Engineer: The binder covers a long helical face of DAD4, a subunit of the Saccharomyces DASH complex, where hydrophobic side chains alternate with polar and charged ones.

The target sequence is MENPHEQVQANILSRIIGNVKRLNESVAILNQELVTINNRNKNLEIMGAICDNYHSSVQFNLEATNNKKPPL

The starting binder, 77 residues long, is DWEEIIKKLKKIIADLDEIEEDFDELREELKEQLDDDDDGDEELEELIRFVEELIGVIKEIKSIIREIIELIKAINA

Co-folded model of the target and the binder:
Amino acid sequence: MENPHEQVQANILSRIIGNVKRLNESVAILNQELVTINNRNKNLEIMGAICDNYHSSVQFNLEATNNKKPPL
Amino acid sequence: DWEEIIKKLKKIIADLDEIEEDFDELREELKEQLDDDDDGDEELEELIRFVEELIGVIKEIKSIIREIIELIKAINA
């Protein structure tokens, strides 16, 4: 590294990326638990409404960041 | 057993607390870099905003998990 402040910024960026990966893993675990809850709950209508709201919010944010175009 | 599910949800909250704390530290380090480089580092400012948004998302997720725990307790009461 020829530039010391670029080296510090690269370190910070690497730690941000690593921490985003940890966040994604935690969300994946949460999604697994939500599926477990939904499958075990006899009152599917109540938990279904909660899961739909959560899934729509998370999926909407992911689609906004991916900027995907729907197929024709 | 619902108690196992609540235990796992609480563990997710604890993990998110740790992740949030690490983001807070990174935000402070970015602000120090911005203060040192006074002249218009738009990329540092954008990174700070990005980290602040992620902290907000983490707080929302924790709030949702806490609501889910309370609903599970209410159903099993």

Analyst: Its first helix runs along that face, from target N41 to target V8, and its second helix adds hydrophobic contacts. All the structures and binding effects we discuss are computed, not measured.

Engineer: Are the binder replacements E18->Q, I19->M and L30->K favourable for binding?

Analyst: No, they are predicted to be strongly unfavourable, with no reliable bound structure. Originally, E18 forms a salt bridge with target R22, I19 lies against target R22 and L23, and L30 meets target I12. Removing one charge and placing another beside a hydrophobic residue could both hurt.

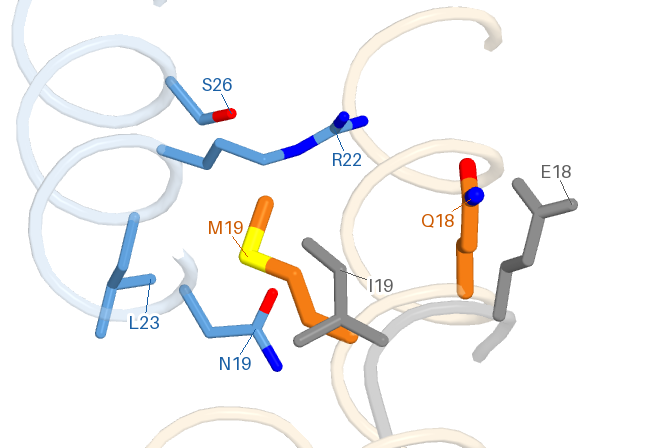
I19->M and E18->Q near target N19, R22 and L23, with old side chains gray, new ones orange and target residues blue. Here and below, any dashes link polar atoms that lie close in one sampled model; the text follows the consensus of the predictions, so the two can differ.

Engineer: How do K8->Y, I12->L, F23->M and F50->E affect the favourability of binding?

Analyst: It falls sharply in the prediction, and the binder has no dependable placement. Tyrosine cannot keep K8's salt bridge to target E33. The candidate also reshapes binder I12, which covers target I29 and L30, and F23, which covers target N19 and V20, while adding charge near target I16.

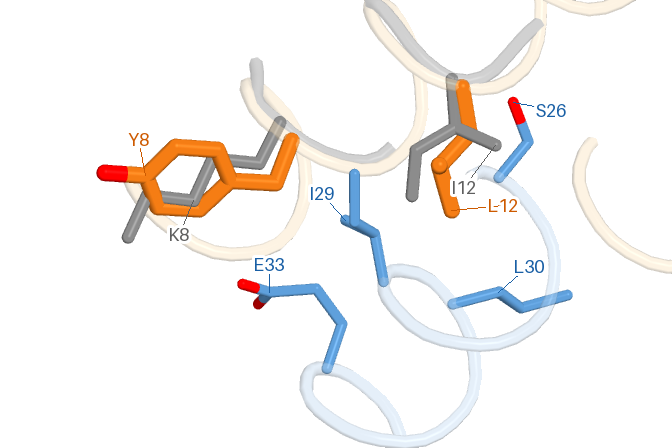
I12->L and K8->Y overlaid on the earlier pose, by target I29, L30 and E33.

Engineer: Is a candidate with L26->M, L47->M and I75->F tighter or looser?

Analyst: Looser, as modelled. M26 trades target I12 for N19, and M47 leaves target I16 for I12 and L13. Position 75 stays off the interface. The flexible methionines may fit this hydrophobic patch less snugly.

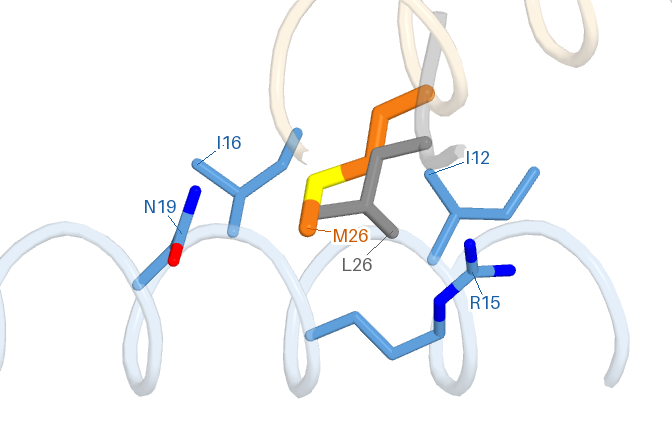
L26->M beside target I12, R15, I16 and N19.

Engineer: Do K8->R, I12->P and I68->A help?

Analyst: No, predicted binding is far weaker. R8 preserves the salt bridge to target E33, but P12 loses target I29, and binder W2 loses target I37. A68 grazes different target residues than I68 does. Proline lacks a backbone NH and probably distorts the first helix.

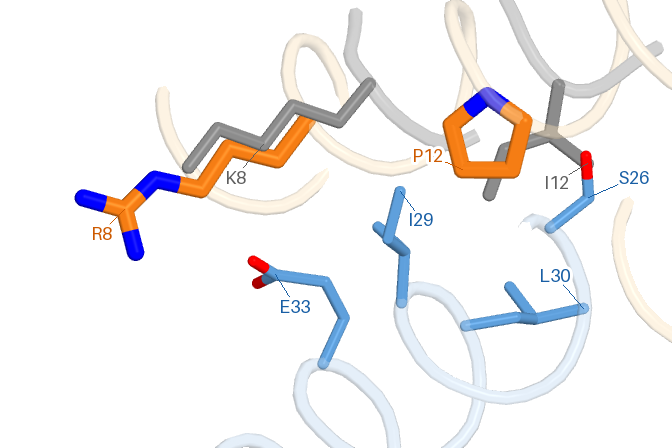
I12->P and K8->R facing target I29, L30 and E33.

Engineer: What happens with L26->I, E29->L and F50->L?

Analyst: Computed favourability goes down. I26 loses target I12, and L29 cannot keep E29's salt bridge to target R15. Binder D22 switches from target R22 to R15, and L50 meets the distant target T65. Losing the acid may leave too few partners for those arginines.

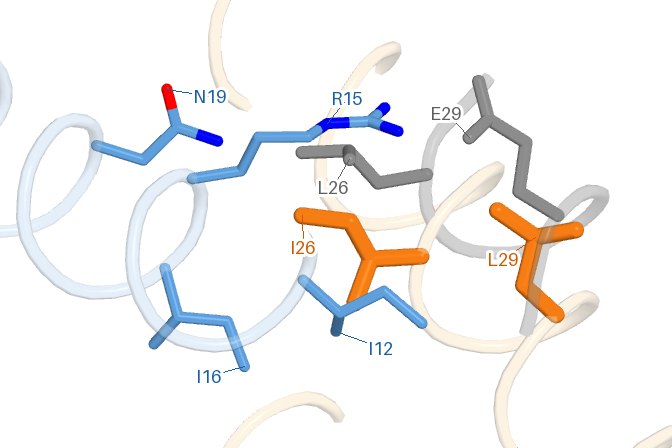
L26->I and E29->L near target I12, R15 and I16.

Engineer: Do K8->R, D22->E and L26->E make it tighter or looser?

Analyst: Tighter in the prediction, so this becomes the best design so far. R8 still pairs with target E33. The longer E22 keeps the salt bridge to target R22 and adds a hydrogen bond to target N19. E26 also hydrogen-bonds to N19 while retaining leucine's contacts with target I12, R15 and I16. Glutamate seems to suit this mixed surface, offering a carbon stem and a polar tip, though no replacement is tested alone. Binder D1 also gains a salt bridge to target R40.

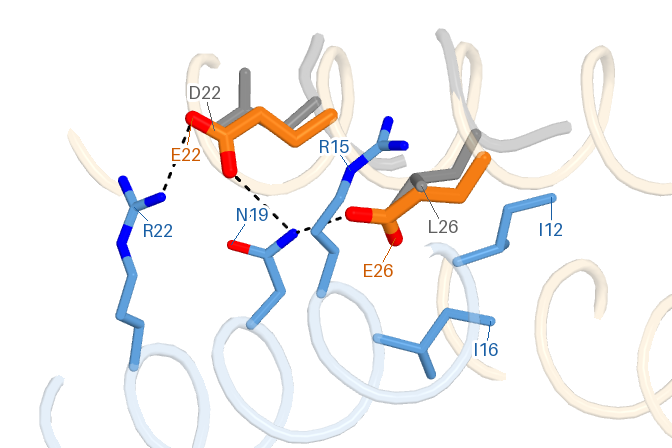
L26->E and D22->E alongside target R15, I16, N19 and R22.

Engineer: Building on that design, are R8->N, I58->Y and I68->F favourable?

Analyst: No, they are modelled as very unfavourable, and no trustworthy complex emerges. Asparagine cannot form R8's salt bridge to target E33. I58 touches target L23 and I68 skims target L34 and I37, so aromatic rings there may crowd the second helix.

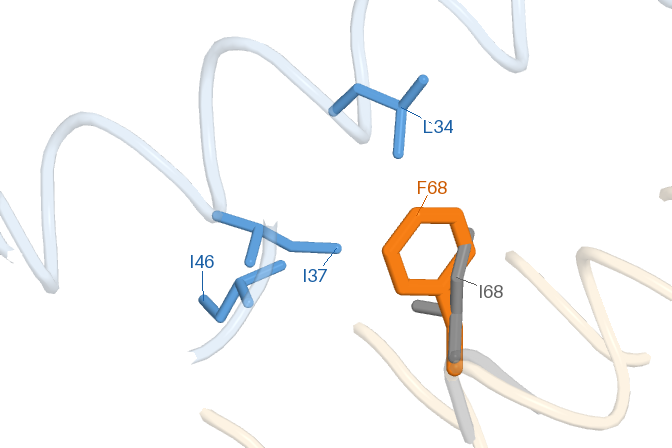
I68->F overlaid on the earlier pose, near target L34, I37 and I46.

Engineer: How does binding respond to R8->L, E29->D and Q33->L?

Analyst: Its predicted favourability drops. L8 still touches target E33 but forms no salt bridge. L33 adds contact with target H5 but gives up the hydrogen bond to target Q9. D29 keeps its contacts with target I12 and R15, so the lost polar interactions are the likelier cause.

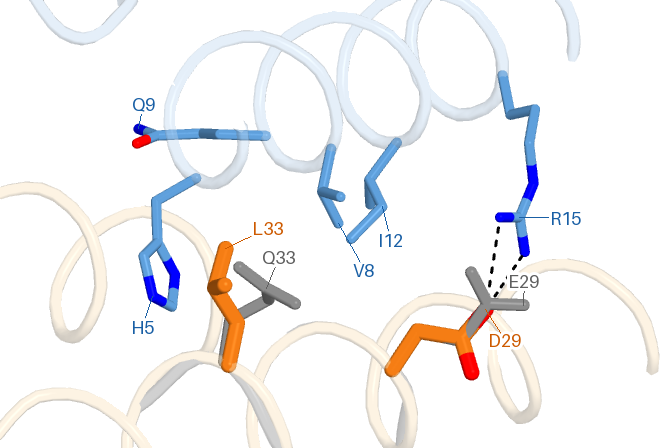
Q33->L and E29->D by target H5, Q9 and R15, with the old binder overlaid on the new pose.

Engineer: Is the candidate with I12->F, F23->R, E25->D and I65->F tighter or looser?

Analyst: Much looser by prediction, with its position unresolved. Binder I12 and I65 both meet target L30, where two rings may not fit. Arginine brings charge to F23's place against target I16, N19 and V20. Binder E25 has no lasting contact to lose.

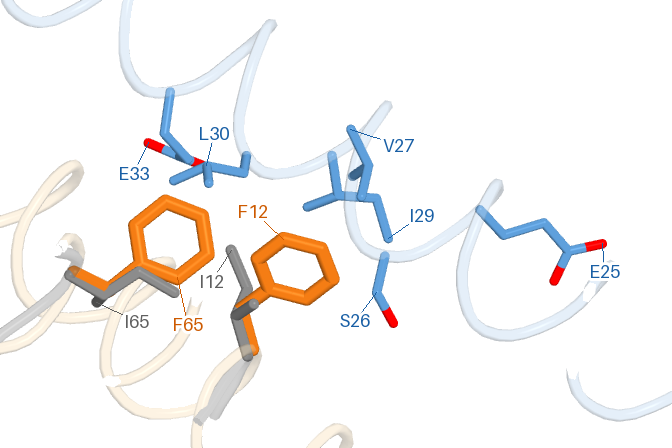
I12->F and I65->F overlaid on the earlier pose, around target I29 and L30.

Engineer: Are E22->K, E26->M and L44->I beneficial?

Analyst: No, the computed loss is large. K22 still touches target N19 but loses both that hydrogen bond and the salt bridge to target R22, which it may now repel. M26 keeps the packing but loses its own hydrogen bond to N19. Position 44 only brushes target Q9 either way. This supports a role for the two glutamates.

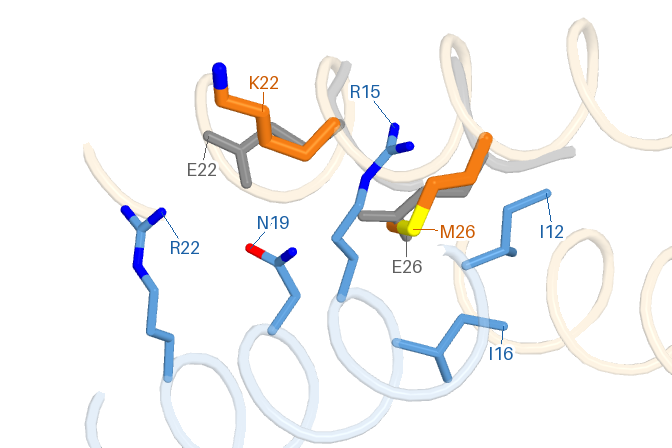
E26->M and E22->K opposite target R15, N19 and R22.

Engineer: What do D1->S, D17->S, D35->A and V57->L do to favourability?

Analyst: It rises in the model, and this candidate is now the best design so far. S1 gives up the salt bridge to target R40, the other replaced positions make no sustained target contact, and binder L16 gains target S26. The contacts don't explain the gain well. Aspartate is a poor helix former, so replacing it at 17 and 35 might steady the first helix.

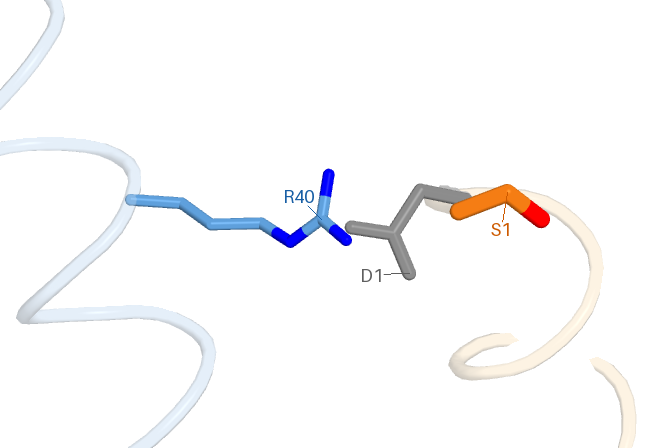
D1->S next to target R40.

Engineer: Against that design, are W2->V, F23->Y, L47->D and I65->Q tighter or looser?

Analyst: Far looser, the prediction says, without a credible docking. Valine offers much less surface than W2 lays over target I37 and R40. The other replacements put polar groups where the binder covers target I16, V20 and L30, probably an expensive burial.

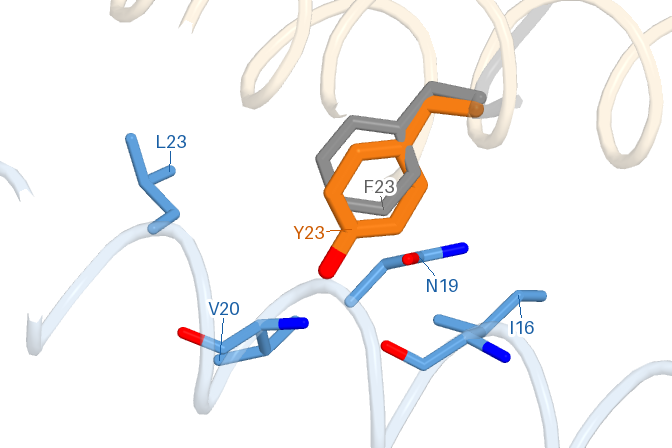
F23->Y overlaid on the earlier pose, among target I16, N19, V20 and L23.

Engineer: Are R8->K, I12->K and L54->T favourable?

Analyst: No, they are predicted to be highly unfavourable. K12 hydrogen-bonds to target S26 but abandons target I29 and L30. K8 only grazes target E33, T54 skims target L23, and binder E18 loses its salt bridge to target R22. Lysine at 8 pairs with E33 in the starting design, so the lost hydrophobic cover at 12 is more suspect.

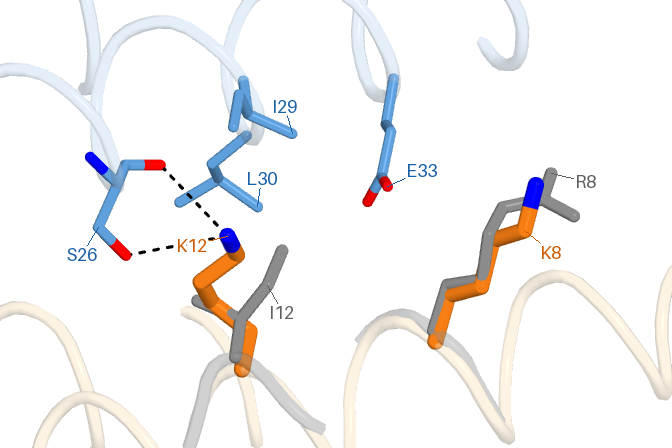
I12->K and R8->K by target S26, L30 and E33, with the old binder overlaid on the new pose.

Engineer: How is favourability affected by L9->Y, E29->L, L30->K and D36->L?

Analyst: The modelled value falls steeply, and the binding mode is uncertain. Tyrosine adds bulk where L9 meets target E33, and D36 is off the interface. The candidate also removes E29's partnership with target R15 and again puts lysine where L30 meets target I12, both plausible costs.

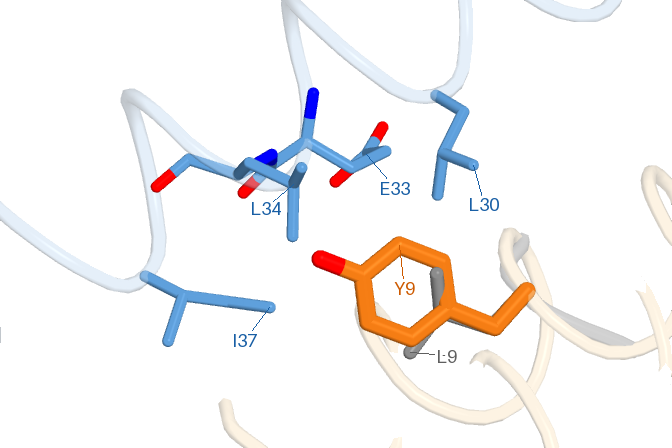
L9->Y overlaid on the earlier pose, near target L30, E33, L34 and I37.

Engineer: Do W2->Y, I5->N, E26->D and D36->Q tighten or loosen binding?

Analyst: They are expected to loosen it. Y2 loses target I37 and hardly reaches R40, while N5 keeps target I37 but loses T36. D26 retains the hydrogen bond to target N19 and gains a salt bridge to target R15, and Q36 brushes target H5. Thinner cover around target I37 may outweigh those gains.

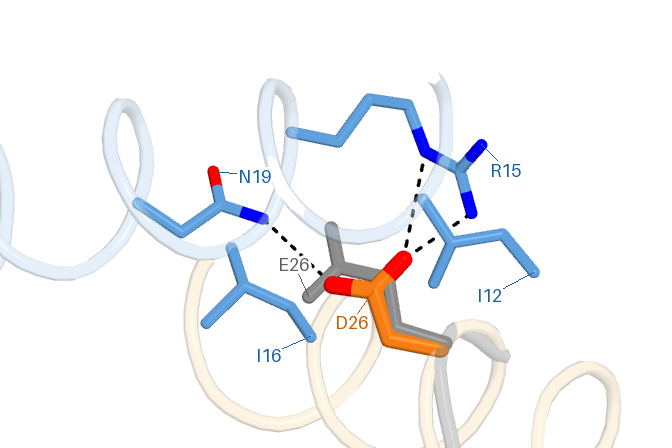
E26->D by target R15, I16 and N19, with the old binder overlaid on the new pose.

Engineer: Do S1->E, F23->D, E26->T and L47->A benefit binding?

Analyst: No, the predicted penalty is large. D23 hydrogen-bonds to target N19 but loses target I16 and V20, and A47 also leaves I16. T26 hydrogen-bonds to target R15 instead of N19, and E1 remains marginal at target R40. Binder F50 picks up target I16 and V20, apparently without making up for the lost hydrophobic bulk.

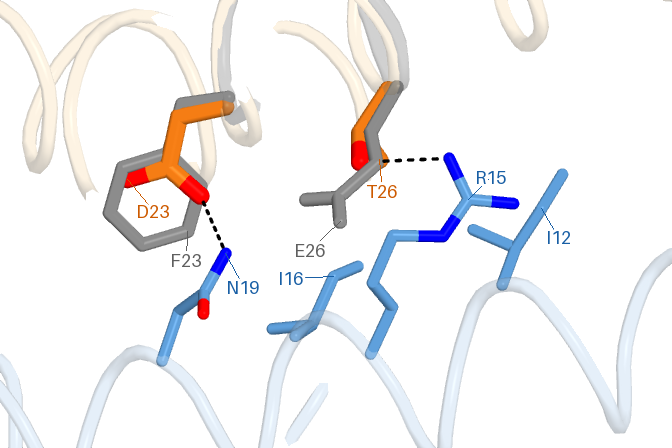
E26->T and F23->D by target R15, I16 and N19, with the old binder overlaid on the new pose.

Engineer: How does favourability change with Q33->E, G40->P and E67->Q?

Analyst: It is essentially unaffected in the prediction, so the best design so far stands. Like glutamine, binder E33 lies against target V8 and Q9 and hydrogen-bonds to Q9, and it adds a hydrogen bond to target H5. The similar shape probably preserves the fit. Binder positions 40 and 67 stay clear of the target.

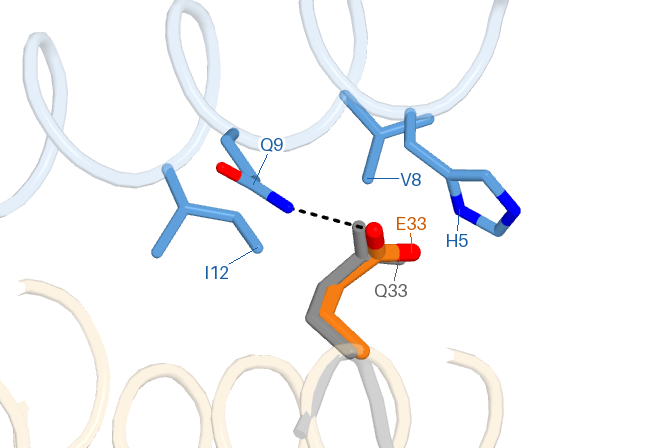
Q33->E beside target H5, V8 and Q9.

Engineer: Is the candidate with I5->Q, E22->T, Q33->L and I68->Y tighter or looser?

Analyst: Much looser as computed, with no convincing bound arrangement. Threonine cannot replace E22's salt bridge to target R22, nor leucine Q33's hydrogen bond to target Q9. Glutamine makes I5's contact with target T36 and I37 more polar, and Y68 adds bulk nearby. Their shares cannot be separated.

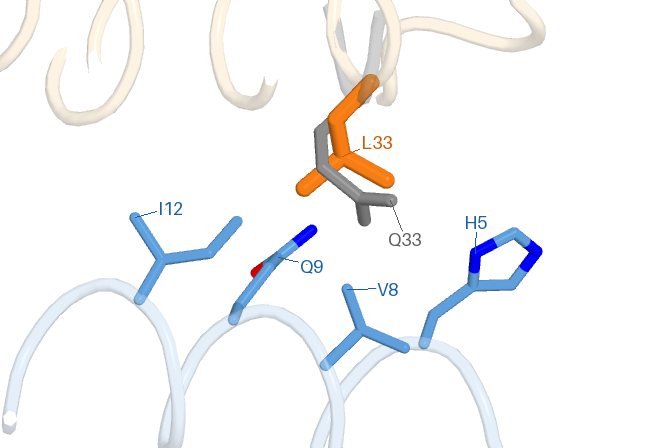
Q33->L overlaid on the earlier pose, near target H5, V8 and Q9.

Engineer: Are E18->W, F23->Y, E26->N and I68->S favourable?

Analyst: No, they are strongly unfavourable in the model, which cannot place the binder reliably. The candidate removes acids near target R22 and R15, adds a hydroxyl near target V20 and shrinks a side chain close to target L34 and I37. Any of these could contribute.

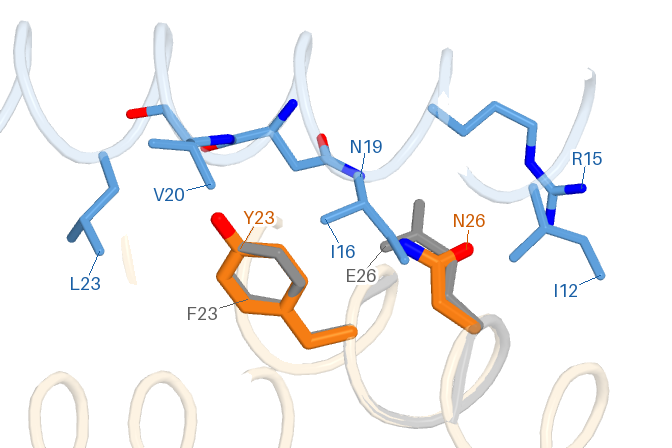
E26->N and F23->Y overlaid on the earlier pose, by target R15, I16, N19 and V20.

Engineer: Which design is best overall?

Analyst: The one carrying D1->S, K8->R, D17->S, D22->E, L26->E, D35->A and V57->L. It is predicted to bind far better than the start, with a confidently modelled interface.

Its sequence is SWEEIIKRLKKIIADLSEIEEEFDEEREELKEQLADDDDGDEELEELIRFVEELIGLIKEIKSIIREIIELIKAINA

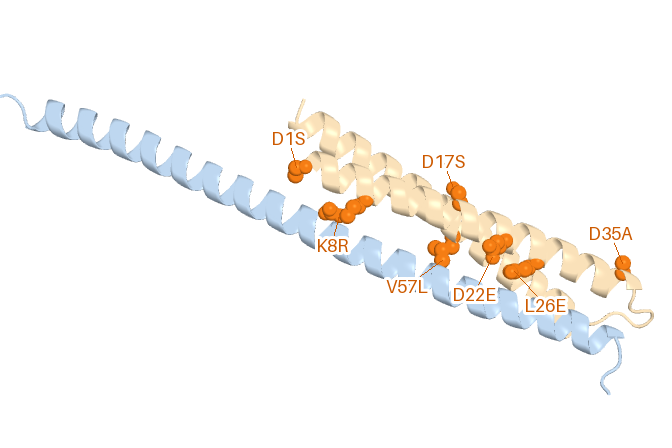
The final complex, with the target pale blue, the binder pale orange and side chains differing from the start as orange spheres.

Engineer: What does this target want from a binder?

Analyst: The predictions favor hydrophobic cover along the helix, flanked by matched polar partners. That means binder W2 and I5 over target I37, I12 over target I29 and L30, F23 over target I16 and V20, and L30 against target I12. Binder L47, V51, I58 and I65 support these from the second helix.

They also favor a positive residue at binder 8 for target E33, acids at 18, 22 and 29 for target R22 and R15, and glutamates at 22 and 26 reaching target N19. Glutamine or glutamate suits binder 33, opposite target Q9.

Avoid proline in the first helix, charge at the hydrophobic contacts of binder 12, 23 and 30, and removal of the acids facing the arginines. Every candidate altering binder I12 or F23 fares far worse in the predictions, even with conservative replacements, although other replacements always accompany them.